# Minibinder variants against a gammaproteobacterial ubiquinone-binding protein

The target was a ubiquinone-binding protein from Gammaproteobacteria.

Target sequence: MTTRIQRSALLPYPAQALYDLVNDVARYPEFLPWCSKAEVMEVSETHMRAALTVAKGGASQRFVTLNGLRGGERIEMQLQEGPFTQLHGIWDFKALNEKACKISLDLSFDYSGPLVKATLGPLFNQAANTLVDAFCQRAKELHG

Starting binder sequence: EELIKYGGKFTEEVFEKFVKLFLSAESSEEKRKLVRETMRAFPEGMKNKPLKAFFDLLLIFLP

Co-folded model of the target and the binder:
């Protein structure tokens, strides 16, 4: 069972600035409402392994992703460790000009069955909307 | 309360009942209360890490 979420936004900031914002995983707890902890475990020019802890109201779960990096252009995320749901994500940063960018997110979630999808699916869809909104707000906060 | 009568064993039937109740609840607070009550009623089920993660994720991402 798969849910696919696609979101995009046009933002008046350079593509590199938005790429750096999204790739600065260690700062996610500062502005993502459900993210309580973030750790960059490994990083190179072409990949990053990161652990994120999501938490609310006494519940918490840890995810590990392996991210493929194309600096200033694209981040491809693959869930390596975490709960039973599989996740694959792609951020694209398309420069419209030197001062503007179209940022796009394409997320795919795999569920173990229809009852899991019926309960978690709508919540993940809403969480993805919240995520994109939070990045847009953070970009405005940082760049004006 | 309705789930308590299953004697603390988290079966497929219990899961189906939970999902029906979860989807019929009108507010996030009612859904959150249901999740917490279910987790308390099935402590042996919470030792199953995939099942515990399912309930944790419901609590985390409910608005």
């Amino acid at each position: 069972m798969t849910t696919r979420i696609q979101r995009s936004a046009l933002l008046p900031y350079p593509a590199q600035a938005l790429y750096d914002l999204v790739n600065d995983v260690a700062r996610y707890p500062e502005f993502l409402p459900w993210c309580s902890k973030a750790e960059v475990m490994e990083v190179s020019e072409t990949h990053m392994r990161a652990a994120l802890t999501v938490a609310k109201g006494g519940a918490s779960q840890r995810f590990v992703t392996l991210n493929g990096l194309r600096g200033g252009e694209r981040i491809e995320m693959q869930l390596q460790e975490g709960p039973f749901t599989q996740l694959h994500g792609i951020w694209d940063f398309k420069a419209l000009n030197e001062k503007a960018c179209k940022i796009s997110l394409d997320l795919s979630f795999d569920y173990s069955g229809p009852l899991v999808k019926a309960t978690l699916g709508p919540l993940f869809n809403q969480a993805a909307n919240t995520l994109v909104d939070a990045f847009c707000q953070r970009a405005k906060e940082l760049h004006g | 309360e309705e789930l308590i009568k299953y004697g603390g064993k988290f079966t497929e039937e219990v899961f189906e009942k939970f999902v029906k109740l979860f989807l019929s609840a009108e507010s996030s607070e009612e859904k959150r209360k249901l999740v917490r009550e279910t987790m308390r009623a099935f402590p042996e089920g919470m030792k199953n890490k995939p099942l515990k993660a399912f309930f944790d994720l419901l609590l985390i991402f409910l608005p």

All structures and binding outcomes described here are computational predictions, and none comes from an experiment.

## The binder's C-terminal helix and tail

L58S was predicted to be tolerated, ranking about level with the starting design, which remained the parent. In the binder's C-terminal helix, L58 had rested against the helical target residues T119 and L120. Serine only grazed these and the target's L123. Since a small polar residue could stand in for leucine, this packing probably contributed little.

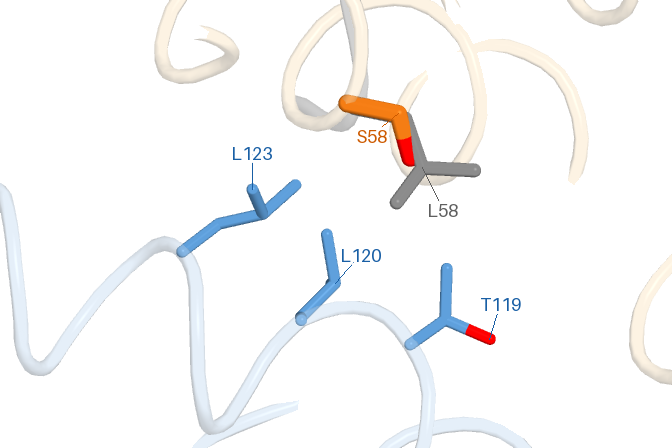
L58S beside target T119, L120 and L123, with the old side chain in gray, the new one in orange and target residues in blue. Each close-up shows one of several predicted models, with close polar atoms joined by dashes; only those that persist from model to model count as bonds in the text.

The I60M/L62R variant was expected to be a far weaker binder than the parent. Binder I60 had lain against the target's strand residues V54, A55, K56, A59, S60 and Q61. In the tail, binder L62 had touched target L123 and formed a backbone hydrogen bond with target K56. The variant could not be placed reliably on the target. Methionine may have fitted the strands poorly, or arginine may have brought an unwelcome positive charge near K56, but the two effects could not be separated.

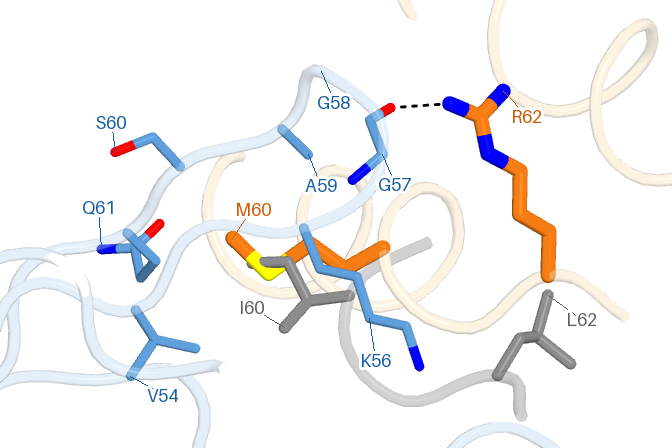
I60M/L62R with target residues including V54, K56, A59, S60 and Q61.

A53L/L57W was predicted to be damaging. Both positions lay in the C-terminal helix, where A53 had touched the target's loop residue P83 and L57 had reached target Q61, P83 and L120. The leucine at 53 added a contact with Q61, while the tryptophan gave up Q61, kept P83 and L120, and reached target F84 and F124. Nearby, binder F61 lost target W34 and picked up L123. The added bulk may have nudged the helix out of its original seat, although neither mutation could be blamed individually.

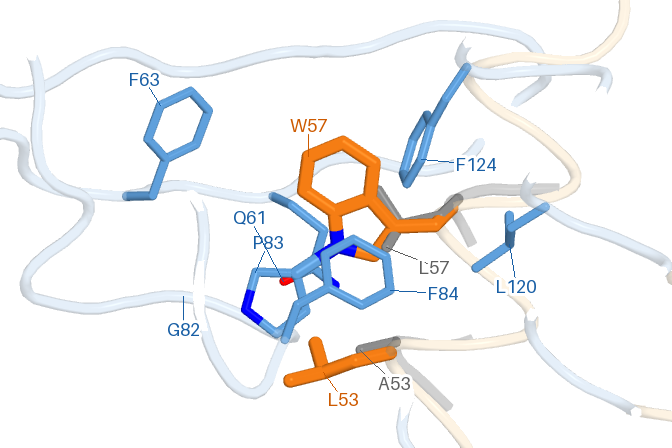
A53L/L57W with target Q61, P83, F84, L120 and F124.

I60R/F61Y made a much poorer predicted binder, and no dependable model of the complex emerged. In the parent, binder I60 covered the target strands and binder F61 sat among the target's nonpolar W34, V54, F124 and A127. Burying a charge at the first site or a hydroxyl at the second would plausibly be costly, since either group would shed water without an obvious replacement partner.

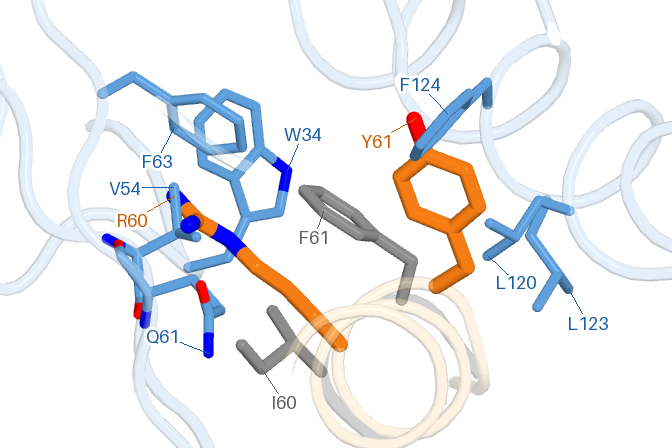
I60R/F61Y laid onto the parent's pose, with target W34, V54, Q61, L123 and F124.

L62A was expected to weaken binding. The binder's leucine had leaned on target L123 and made a backbone hydrogen bond with target K56, whereas alanine barely reached either. Alanine has the same backbone groups, so the loss of that bond suggested that the leucine side chain helped hold the tail in position.

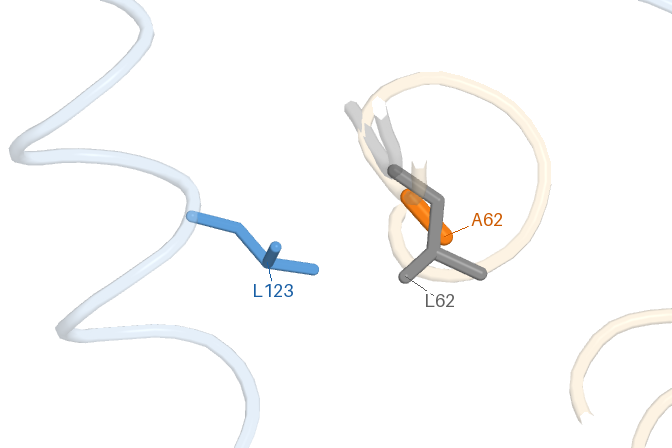
L62A next to target L123.

## The binder's N-terminal helices and the adjoining interface

With E16L, predicted binding was essentially unchanged, and the mutation was not kept. In the binder's second helix, E16 had only brushed target L115. Leucine packed against it properly, and binder L57 also gained a contact with target F84. Pairing two leucines was chemically reasonable, but this spot may have been too peripheral for the extra packing to matter.

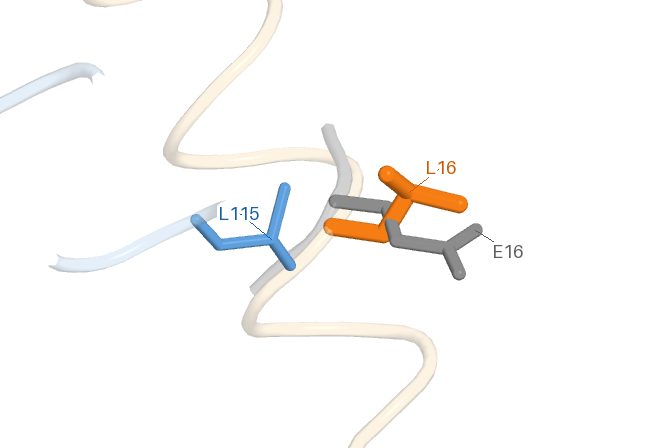
E16L next to target L115.

E26K/L57M was predicted to be tolerated without offering a gain, so the parent stayed. Binder position 26, in a loop, had no lasting contact with the target as either glutamate or lysine. Methionine at binder position 57 retained target Q61 and L120, let go of P83, and extended to F63 and F124. Its flexible nonpolar chain appeared to exchange one set of hydrophobic contacts for a comparable one.

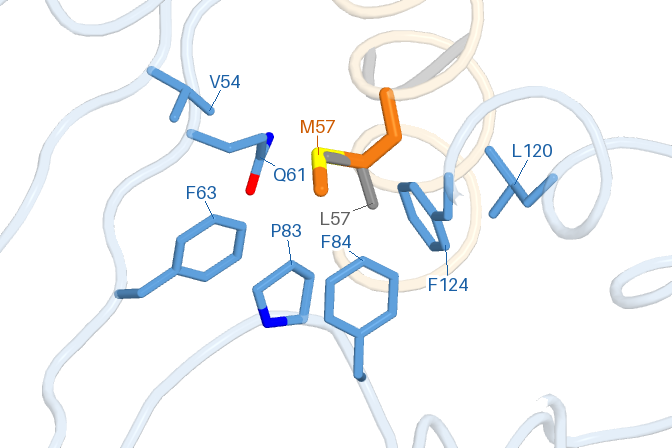
L57M from the E26K/L57M variant, with target Q61, F63, P83, L120 and F124.

L3F was expected to be a stronger binder and became the new parent. Position 3, in the binder's first helix, made no steady contact with the target before or after the mutation, so direct contacts did not explain the gain. The larger ring might have altered packing within the binder, but that remained conjecture.

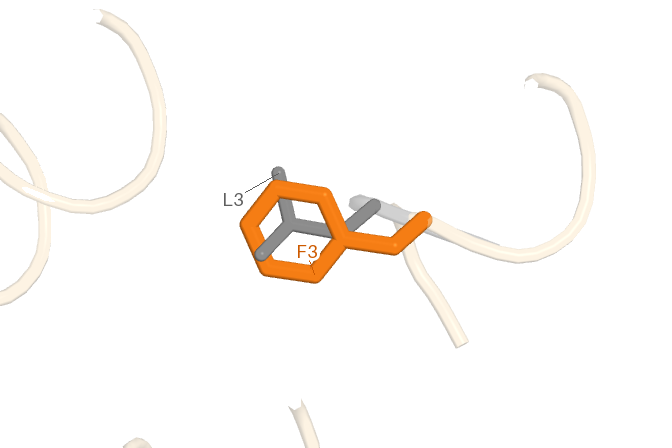
L3F, with no target residue close enough to be drawn.

Built on the L3F parent, F15M/F54M was a poorer predicted binder. F15, in the binder's second helix, had covered target L115 and V116, and its replacement held only L115. F54, in the binder's C-terminal helix, had spanned target V116, T119 and L120, and methionine there held only V116. Both mutations preserved hydrophobicity, which suggested that the broad, rigid shape of a ring mattered at one or both sites.

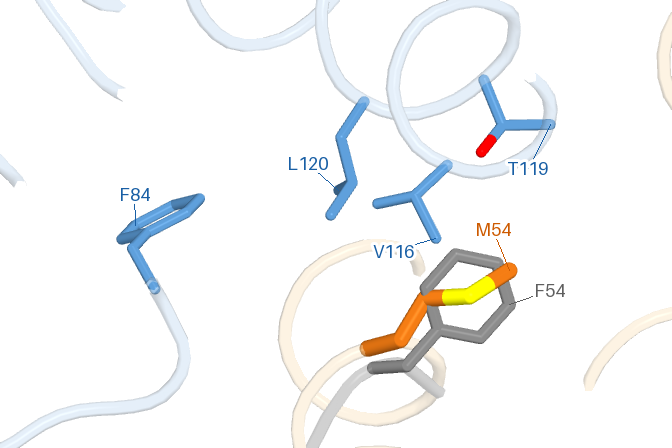
F54M from the F15M/F54M variant, with target F84, V116, T119 and L120.

F15H/R32K was also predicted to be damaging. Histidine at binder position 15, smaller and more polar than phenylalanine, stayed on target L115 but lost V116. In the binder's third helix, R32 had placed a positive charge near target K56, and lysine left that pairing of like charges in place. Binder I60 gained a backbone hydrogen bond with K56, which did not rescue the variant. Reduced coverage of V116 was a plausible cause, though F15H was not examined alone.

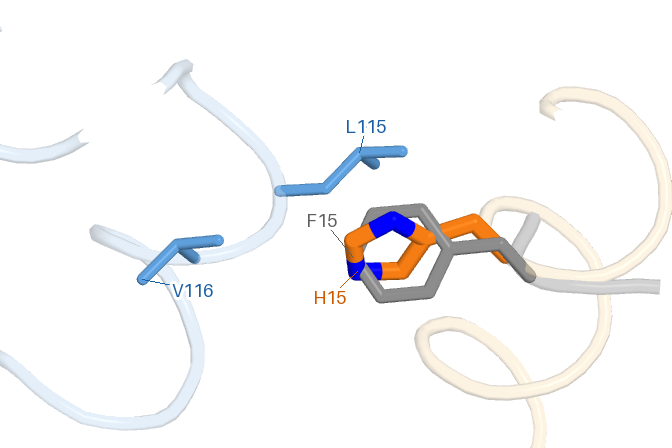
F15H from the F15H/R32K variant, with target L115 and V116.

For F15N/L58D, the prediction was a far weaker binder with no trustworthy bound arrangement. The mutations removed the binder's ring from target L115 and V116 and put a carboxylate where leucine had met target T119 and L120. The earlier tolerance of serine at position 58 did not imply tolerance of aspartate, because a charge is much harder to strip of water than a hydroxyl. Either mutation, or both, could have been responsible.

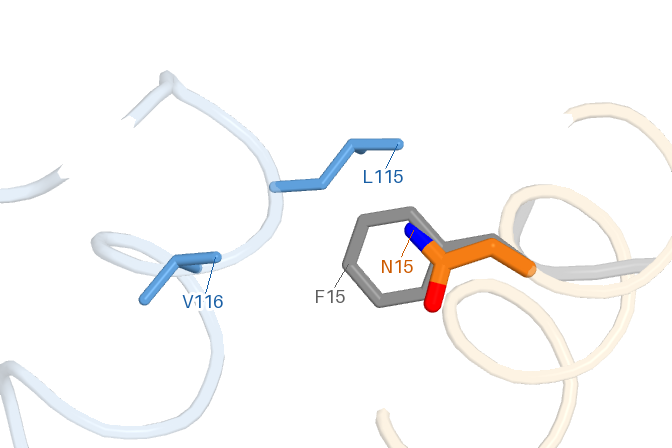
F15N from the F15N/L58D variant, laid onto the parent's pose beside target L115 and V116.

## The hydrophobic pocket and the target strands

F61W was expected to bind more weakly than the parent. The binder's phenylalanine had fitted among target W34, V54, F124 and A127. Tryptophan kept F124 and A127 but left W34 and V54, meeting target F84, L120 and L123 instead, and binder E16 lost the contact it made with target L115 in this parent. The larger ring apparently could not occupy the same niche. As in A53L/L57W, losing the contact with W34 accompanied a poorer prediction.

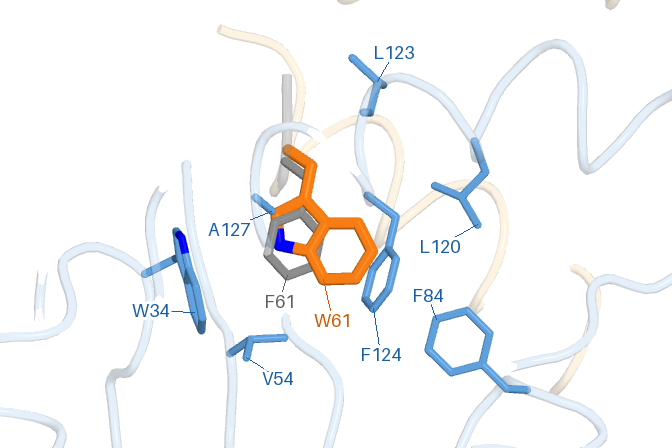
F61W with target W34, V54, F84, L120, L123, F124 and A127.

I60E was predicted to be severely damaging. In this parent, the binder's isoleucine lay across target V54, A55, K56, A59 and S60, while the glutamate variant had no reliable position on the target. The nearby K56 might have seemed a good partner for an acid, but the result suggested that this site called for nonpolar packing against the strands.

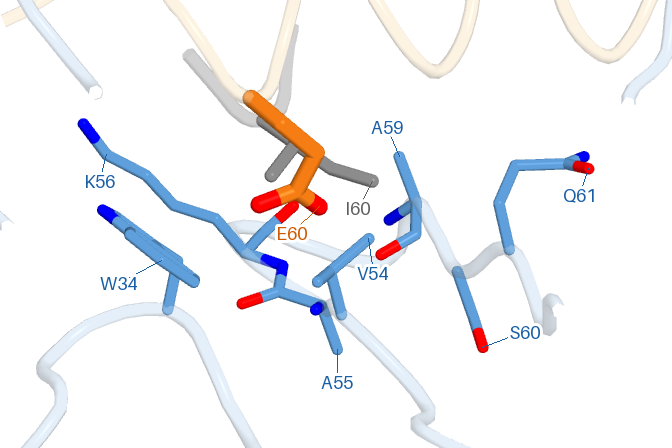
I60E laid onto the parent's pose, with target V54, A55, K56, A59 and S60.

I60Y likewise gave a far poorer predicted binder, again without a convincing complex. Tyrosine offered plenty of nonpolar surface, but as a long, flat ring tipped with a hydroxyl. Together with the glutamate result and the earlier pairs containing methionine or arginine, this suggested that the target strands favored the compact, branched shape of isoleucine at binder position 60.

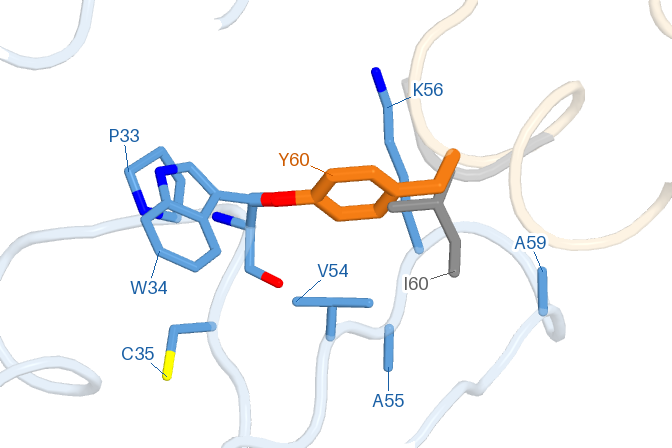
I60Y with target residues including W34, V54, A55, K56 and A59.

## The face toward target P83, F84 and T119

E1D/P50K was predicted to be advantageous and was carried forward with L3F as the new parent. Neither binder position held a steady target contact in the preceding parent or in the variant, although P50 had touched target F84 in the starting design. The one contact gained was between binder I60 and target Q61. Replacing proline in the C-terminal helix may have changed how that helix settled, but the contacts gave no clear explanation, and the credit could not be divided between the mutations.

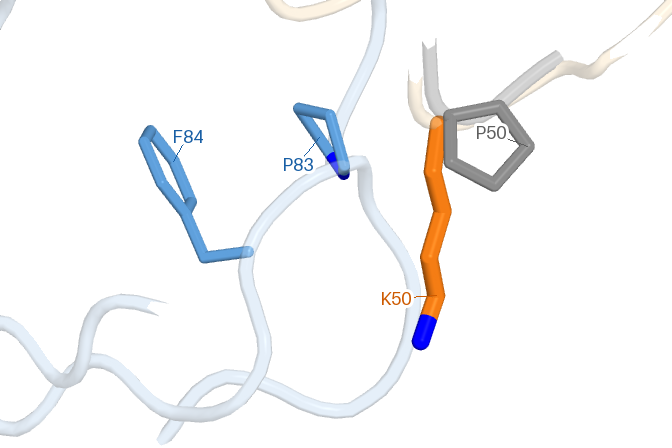
P50K from the E1D/P50K variant, with target P83 and F84.

Against this parent, L57N was expected to be a weaker binder. The binder's leucine had filled the space between target Q61, P83, F84 and L120. Asparagine gave up that packing and formed a hydrogen bond with Q61, while the neighboring binder residue D56 lost both its own hydrogen bond and its packing with Q61. In effect, one polar interaction seemed to displace another, leaving nothing to make up for the lost hydrophobic contact.

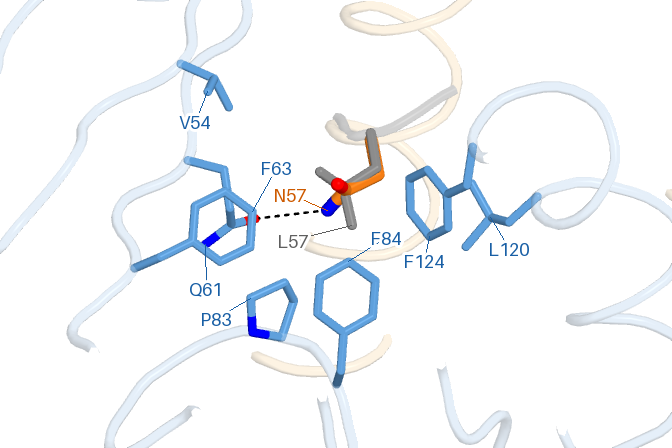
L57N with target Q61, P83, F84 and L120.

F54Y left predicted binding about where it was and was not adopted. Tyrosine preserved the binder ring's contacts with target V116, T119 and L120, reached target F84, and added a hydrogen bond with T119. The site evidently had room for a hydroxyl, but the new bond may only have repaid the cost of taking that group out of water.

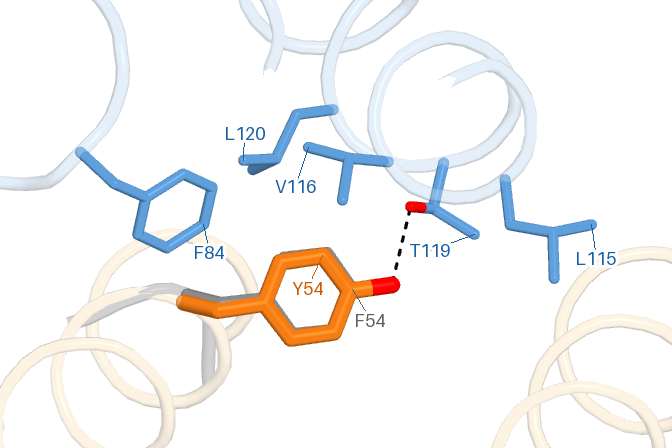
F54Y with target F84, V116, T119 and L120.

Combined as F54Y/L57M, two previously seen mutations were again predicted to be tolerated, and the parent was retained. The binder's tyrosine packed against target V116, T119 and L120 and hydrogen-bonded to T119. The methionine kept target Q61, P83 and F84 and traded L120 for F63 and F124, while binder E16 lost target L115. With a ring still at 54 and a nonpolar chain at 57, these rearrangements appeared to balance out.

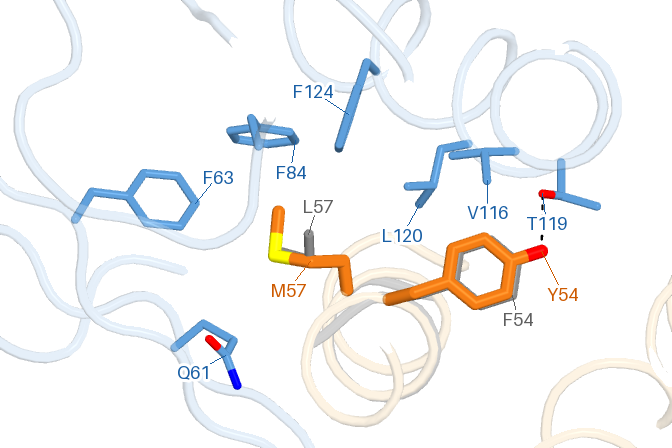
F54Y/L57M with target Q61, F63, F84, V116, T119, L120 and F124.

L23F/F54L was expected to be a much weaker binder. In the binder's second helix, L23 had touched target A118, and phenylalanine reached T119 as well. Leucine at binder position 54 kept target V116 and L120 but lost T119. Binder E16 also came away from target L115, and binder I60 from target Q61. Moving the ring from position 54 to 23 may have shifted the binder across the target helix, though the contribution of each mutation was unresolved.

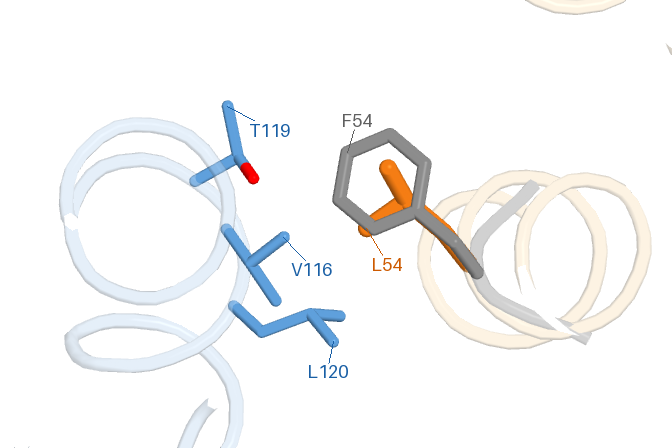
F54L from the L23F/F54L variant, with target V116, T119 and L120.

## What the target favored

The best design was E1D/L3F/P50K. It was a far better predicted binder than the starting design and had a confidently modelled interface, even though none of its mutated residues made steady contact with the target.

Its sequence was: DEFIKYGGKFTEEVFEKFVKLFLSAESSEEKRKLVRETMRAFPEGMKNKKLKAFFDLLLIFLP

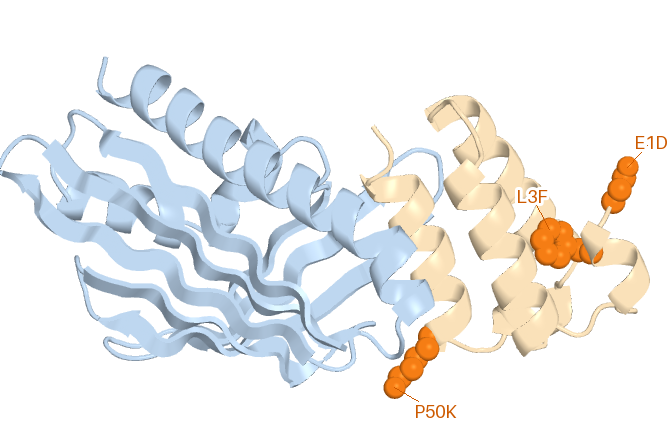
The whole final complex, with the target in pale blue, the binder in pale orange and the side chains that differ from the start as orange spheres.

The predictions favored a closely fitted, largely nonpolar C-terminal helix and tail. Binder I60, against the target strands, appeared especially sensitive, since every variant that replaced it was predicted to bind far more weakly. Binder position 61 preferred phenylalanine to tryptophan in the pocket formed by target W34, V54, F124 and A127, and position 62 preferred leucine to alanine beside target L123 and K56. At binder position 57, leucine or methionine suited the surface around target Q61, P83 and F84, with binder D56 supplying the hydrogen bond to Q61.

Along the target's helical surface from L115 to L120, the predictions favored phenylalanine or tyrosine at binder position 54 and phenylalanine at 15, although the evidence against other residues came from paired mutations. Binder V19, F22 and L23 completed this patch, while position 16 accepted leucine and position 58 accepted serine.

The changes to avoid, according to these predictions, were charge or a bulky ring at binder position 60, extra bulk at 61, a short polar residue at 57, truncation at 62, and probably loss of the rings at 15 and 54. Added contacts and hydrogen bonds did not by themselves improve predicted binding. The gains came from keeping the existing contact residues and changing positions outside the direct interface.